Mutating a minibinder against ribosomal protein bL21

The target is large ribosomal subunit protein bL21 from Planctomycetota.

Target sequence: MYAVIDDRGHQYKVAQGDRFDVQLMDLADGQDRIEFNRILLVGDTGSAPKVGTPVVAGAKVTAKILERLKGDKITIQKFRRRKNYRRKTGHRQQYLRLEVESITG

Starting binder sequence: SYEDYFRALLALLRNIRPGYEELYYNAMRILIEDMDKEFIREFIRRYGDEVPPEAVERLRELLRQ

Here is the predicted structure of the unmutated complex.
């Protein structure tokens, strides 16, 4: 069984036990799981797939939060007299690494 | 298996809700992102007449990448 999730404009194809990274979000104190309720498709071996209209009613994916990650840096060039010479300043995008615990659909 | 993904892709493309076309085509790209070009060619051969013409055009564009 697998699902296609829509989370804040990004899509992910996931099966139980898969790991995937999403943009950081606010978490309650002690929260160790995330529930995704915008499921576009649920597929299974030998079964008819469920397609959303645009989301599959009653479908959800629960994922365990594994860790918080920091992303890549961007270097900004600041020497204007030599326009092709740039120095990039780091800006870290933050992510949550997740592991799919269950797919209901 | 190819057959499970053929079934899923066919169901997806036959059920595109008007007004949400880009969401479904984004779902299509993610659904088949790990499939090879032979999968796409075979899908078009088997099911090209059963899906919207725009869907076939988008699948052909993926073959050209």
């Amino acid at each position: 069984m697998y699902a296609v999730i829509d989370d804040r404009g990004h899509q992910y194809k996931v099966a139980q036990g898969d790991r995937f990274d999403v943009q950081l979000m606010d978490l309650a104190d002690g929260q160790d799981r995330i529930e995704f309720n915008r499921i576009l498709l649920v597929g299974d071996t030998g079964s008819a797939p469920k397609v959303g209209t645009p989301v599959v009613a009653g479908a959800k994916v629960t994922a365990k939060i594994l860790e918080r990650l920091k992303g890549d840096k961007i270097t900004i060039q600041k020497f204007r007299r030599r326009k092709n010479y740039r120095r990039k300043t780091g800006h870290r995008q933050q992510y949550l690494r997740l592991e799919v615990e269950s797919i209901t659909g | 298996s190819y057959e499970d993904y053929f079934r899923a892709l066919l169901a997806l493309l036959r059920n595109i809700r008007p007004g949400y076309e880009e969401l479904y085509y984004n779902a299509m790209r993610i659904l088949i992102e790990d499939m090879d070009k032979e999968f796409i060619r075979e899908f078009i051969r088997r099911y090209g007449d059963e899906v919207p013409p725009e869907a076939v055009e988008r699948l052909r564009e993926l073959l050209r990448q």

Every structure and binding outcome here is computed, and none is measured.

Q: Trial 1 puts Y5N in the binder's first helix. Good idea or bad idea for binding?

A: Bad idea; predicted binding drops, and the starting design remains the incumbent, our best so far. Tyrosine rests against target Y2 and K13, whereas asparagine only grazes K13, and binder L31 also loses target L41. The shorter side chain probably cannot cover the same surface.

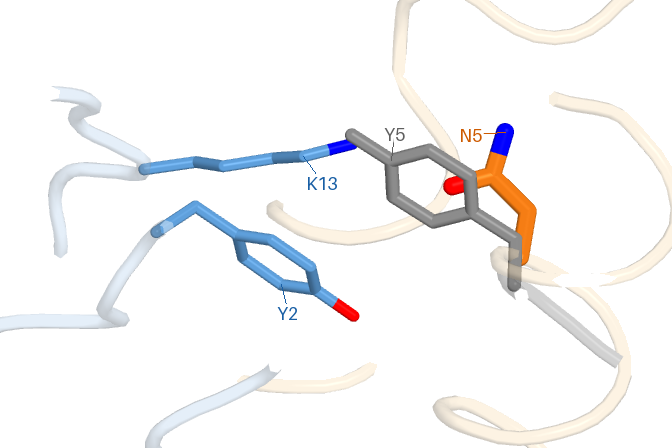
Y5N near target Y2 and K13, with the old side chain gray, the new one orange and target residues blue. In every panel, a dashed line is a polar contact in that particular model; the description keeps to bonds found in a majority of the models.

Q: Is the interaction likely to be reinforced by R17V, in a binder loop?

A: No, it is likely left about as is, and the incumbent stays. Valine keeps arginine's contact with target T53 but not its hydrogen bond to that residue's backbone, suggesting that the bond adds little.

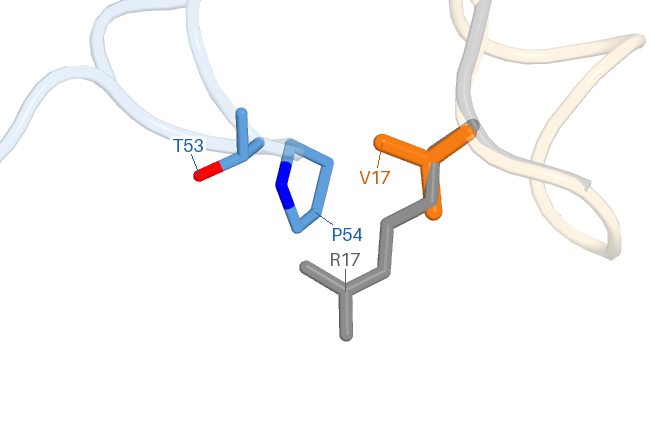
R17V beside target T53 and P54.

Q: Would passing over R7V in the first helix, paired with L31D in the second, mean missing a better binder?

A: No, predicted binding declines sharply. In the incumbent, R7 lies against target P49, while L31 touches target Y2 and L41 and hydrogen-bonds through its backbone to target K13. The mutant cannot be placed reliably on the target. Burying a charge at position 31 may be costly, but neither mutation is tested alone.

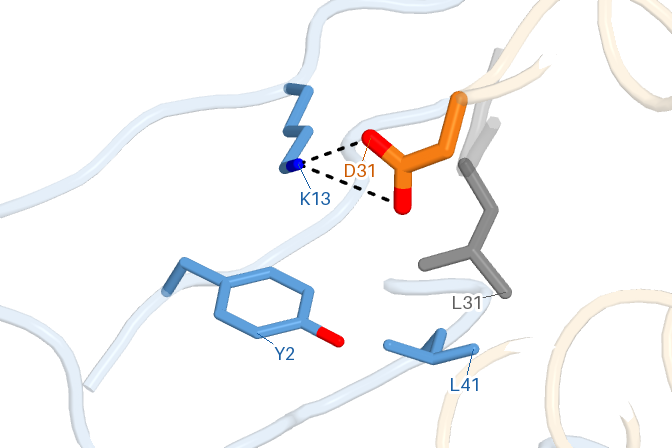
L31D with target Y2, K13 and L41.

Q: Does Y5W together with L31Y weaken the interaction?

A: Yes, the modelled interaction weakens greatly. Both original residues touch target Y2, so two larger side chains might crowd each other there. With no dependable structure for this complex, that remains a guess.

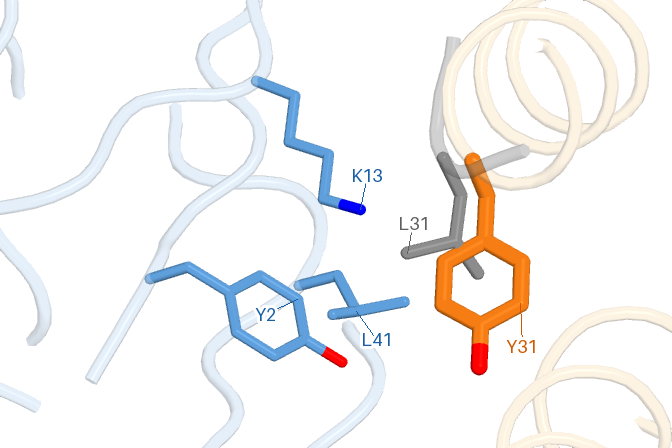
L31Y with target Y2, K13 and L41.

Q: Are Y24F and I30T, both in the second helix, likely to make the binder stickier?

A: Yes, likely stickier, and both enter the new incumbent. Phenylalanine stays against target P54, giving up tyrosine's hydrogen bond to the backbone of target G52. Threonine keeps isoleucine's contacts with target Q11, Y12 and K13 and adds V4. A smaller, polar residue may suit this partly polar strand surface, though the credit belongs to the pair.

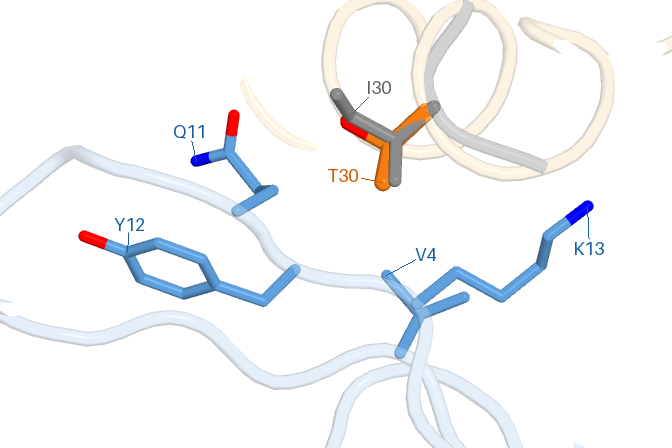
I30T among target V4, Q11, Y12 and K13.

Q: A11I in the first helix, combined with L31V, would impair recognition of the target. True?

A: True, predicted recognition suffers badly. Isoleucine settles against target P49 and V51, which alanine hardly reaches. Valine preserves the backbone bond to target K13 but loses leucine's contacts with target Y2 and L41. Its shorter reach is a plausible cause, although the two mutations are not separated here.

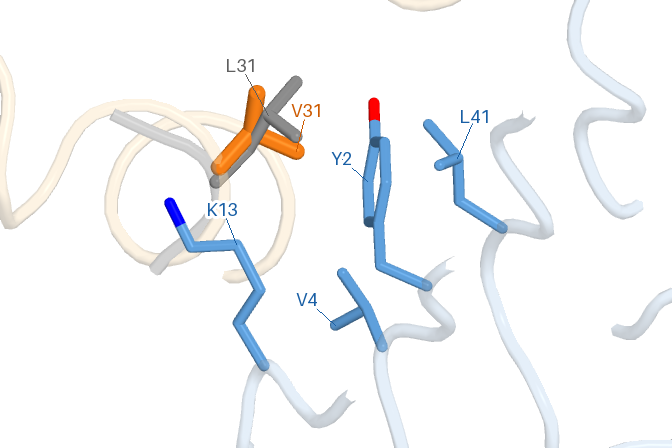
L31V with target Y2, V4, K13 and L41.

Q: Now take L12F in the first helix with Y20F in a loop. Good idea or bad idea?

A: Bad idea; computed affinity falls steeply. Binder F20 sits on target P54 as tyrosine does. Binder F12 keeps target L41 and adds V51, but binder T30 loses target V4. The ring at position 12 may be shifting the fit.

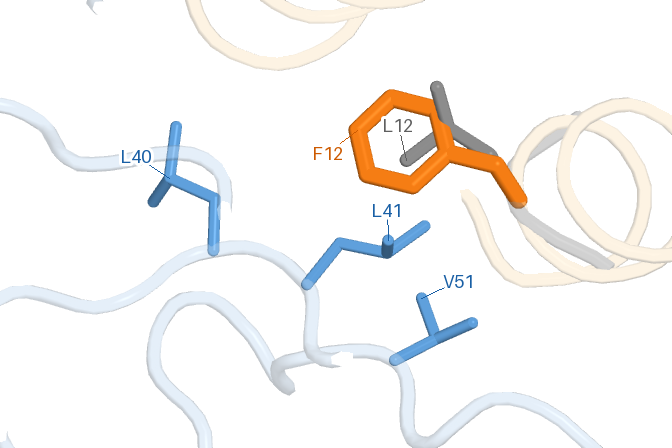
L12F near target L40, L41 and V51.

Q: Is A11L likely to reinforce the interaction?

A: No, predicted binding holds about steady, so alanine stays. Leucine makes fuller contact with target P49 and V51, and binder L12 also reaches V51. There appears to be room here, but little reward for filling it.

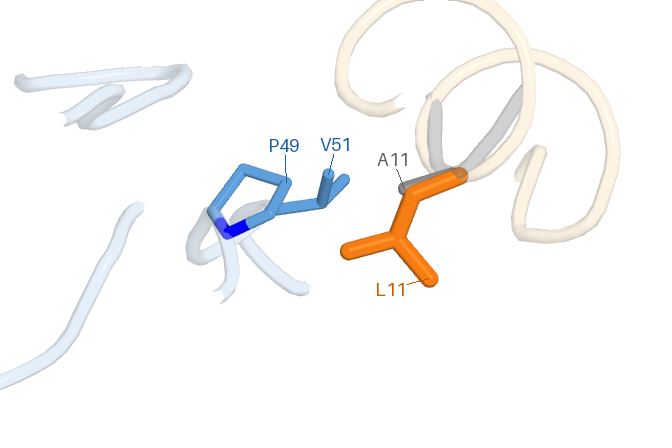
A11L beside target P49 and V51.

Q: Suppose we skip the pairing of D4L in the first helix and L23R in the second. Do we miss a better binder?

A: No, it is expected to bind far worse. Leucine at 4 still touches target T45 but lacks aspartate's hydrogen bond to the G46 backbone. Arginine at 23 trades hydrophobic contact with target L40 for a salt bridge to target D6, close to the like charge of target R38. Binder D34 also loses its salt bridge to target K13, and binder T30 and L31 lose some packing. The new charge pair apparently cannot repay these combined costs.

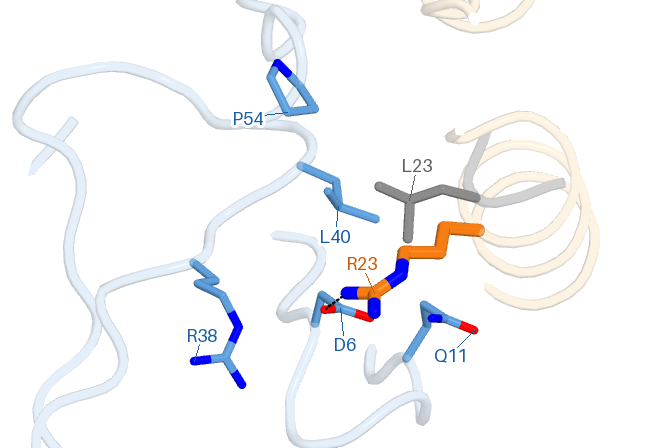
L23R with target D6, Q11, R38, L40 and P54.

Q: Does L12F on its own weaken the interaction?

A: Yes, the predicted weakening is large, even without Y20F. Phenylalanine reaches target L40 and V51 as well as leucine's partner L41, yet binder T30 again parts from target V4. Touching more of the target locally may spoil the fit elsewhere.

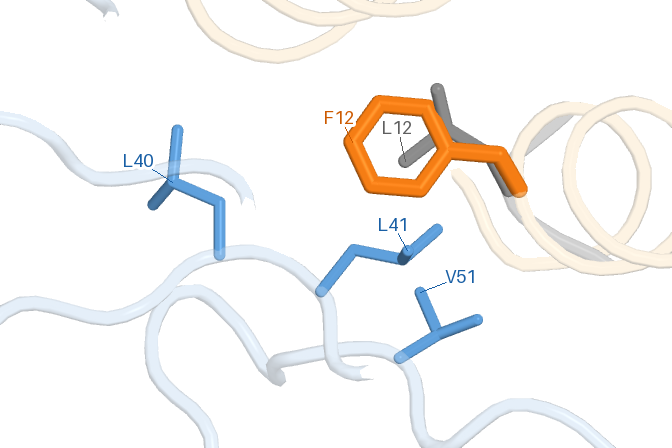
L12F with target L40, L41 and V51.

Q: Is F24A likely to make the binder stickier?

A: No, likely less sticky. The ring lies against target P54, whereas alanine finds no lasting contact, and binder L12 loses target L41. Since tyrosine and phenylalanine both reach the proline, the ring seems to be the useful feature.

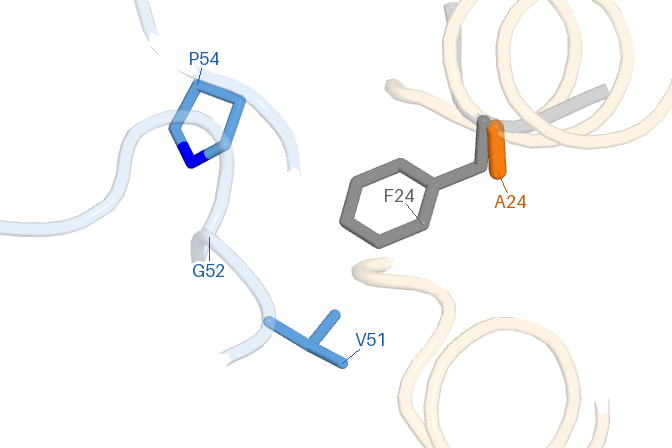
F24A near target V51, G52 and P54.

Q: D4N would impair recognition of the target. True?

A: Not true; predicted recognition improves, and D4N joins Y24F and I30T in the incumbent. Aspartate touches target T45 and bonds to the G46 backbone. Asparagine instead hydrogen-bonds to target Y2 and D44 and rests against D44. Binder R7 gains a bond to the backbone of target S47, and binder A11 meets target P49. A neutral amide that donates hydrogen bonds probably suits this acidic neighbour better than another negative charge does.

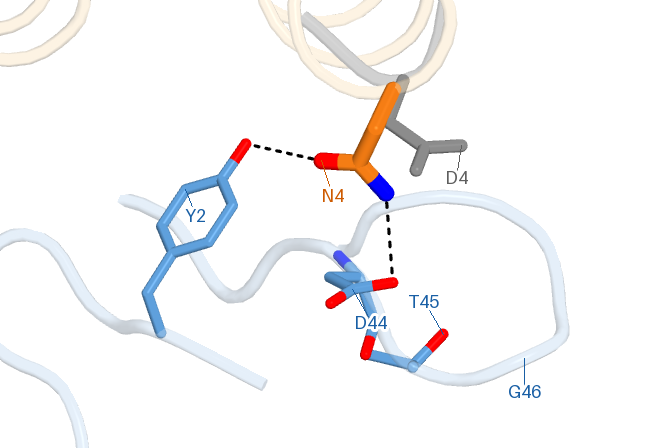
D4N with target Y2, D44, T45 and G46.

Q: What about L12F on this new incumbent: good idea or bad idea?

A: Bad idea; predicted binding drops heavily again. The ring adds target V51 to the existing L41 contact, while binder N4 loses its bonds to target Y2 and D44 and touches T45 instead. The extra bulk seems to disturb either background.

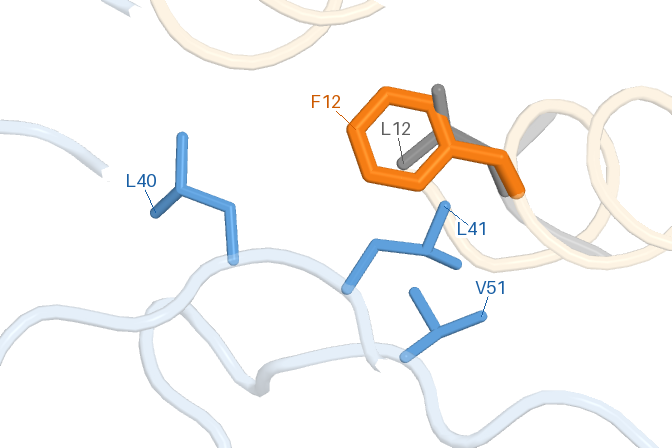
L12F beside target L40, L41 and V51.

Q: Is the interaction likely to be reinforced by Y5F?

A: No, likely undermined. Tyrosine leans on target Y2 and K13, but phenylalanine merely brushes Y2. The bonds from binder N4 to target Y2 and binder R7 to target S47 also disappear. The hydroxyl seems to matter, although it shows no hydrogen bond to the target that would explain why.

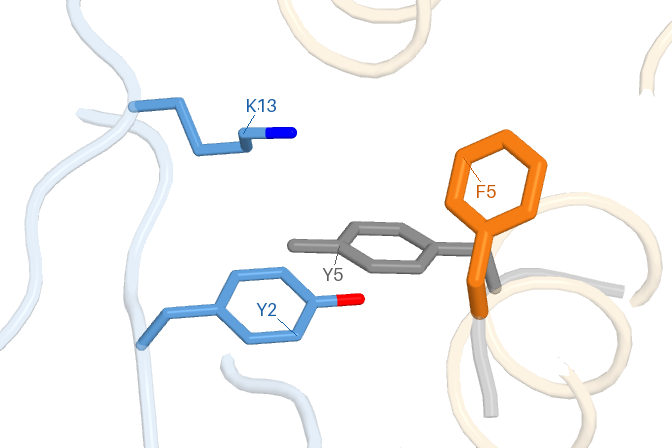
Y5F near target Y2 and K13.

Q: Would leaving out A8I, in the first helix, mean missing a better binder?

A: No, computed binding declines severely. Alanine nestles against target L41 and P49; isoleucine keeps L41 but exchanges P49 for G43. Binder F24 gains contacts, but binder N4 loses target Y2 and D44. The branched side chain probably pushes the helix out of position.

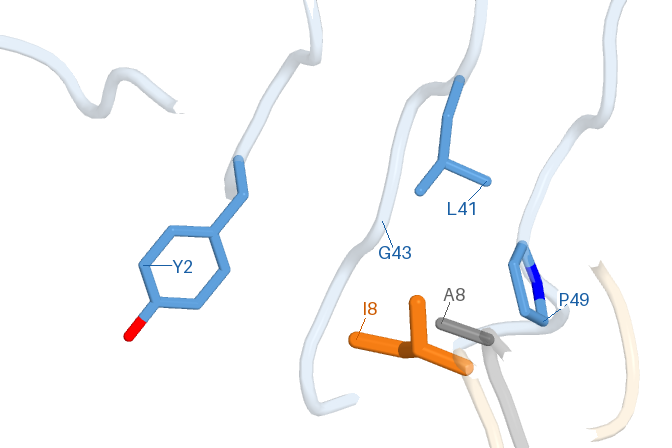
A8I among target Y2, L41, G43 and P49.

Q: Does M35W, in a binder loop, weaken the interaction?

A: Yes, it is predicted to weaken. Methionine skims target K13, tryptophan holds no consistent contact, and binder N4 loses its bonds to target Y2 and D44. The local contacts do not explain that effect.

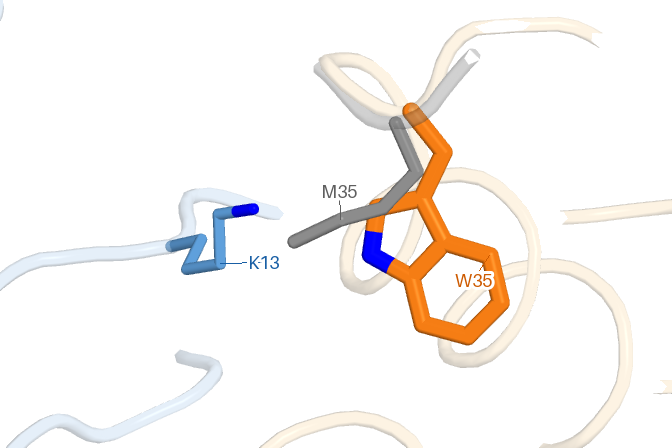
M35W near target K13.

The best design overall carries D4N, Y24F and I30T. It is predicted to bind far better than the start, with a confidently modelled interface.

Final binder sequence: SYENYFRALLALLRNIRPGYEELFYNAMRTLIEDMDKEFIREFIRRYGDEVPPEAVERLRELLRQ

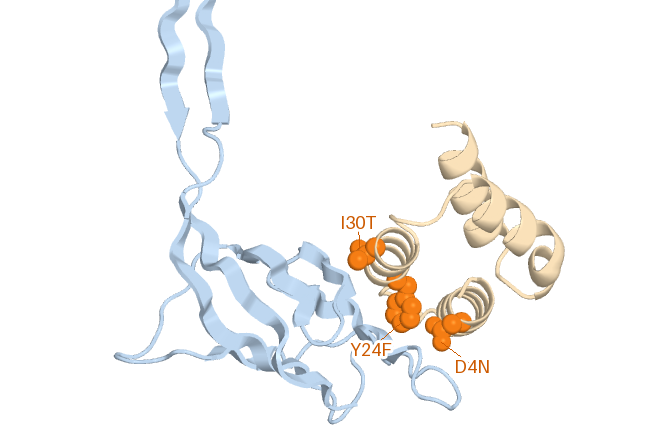
The final complex, with the target pale blue, the binder pale orange and the side chains from D4N, Y24F and I30T as orange spheres.

So what does this target want? The predictions favor closely fitted hydrophobic residues around target L41: a small alanine at binder position 8 and leucines at 12 and 31. They also favor an aromatic ring at 24 against target P54, in a design that keeps binder Y20 on that proline and binder L23 on target L40.

Around this patch, they favor an amide at binder position 4 for target Y2 and D44, and tyrosine at 5 for target Y2 and K13. Threonine at 30 along the target strands is supported only together with F24, and the best design retains the salt bridge from binder D34 to target K13.

The predictions discourage added bulk at binder positions 8, 12 and 35, and removal of the ring at 24 or the hydroxyl at 5. Replacing binder L23 or L31 also fares poorly, though only paired mutations test this. Extra contact alone, as at position 11, need not improve predicted binding.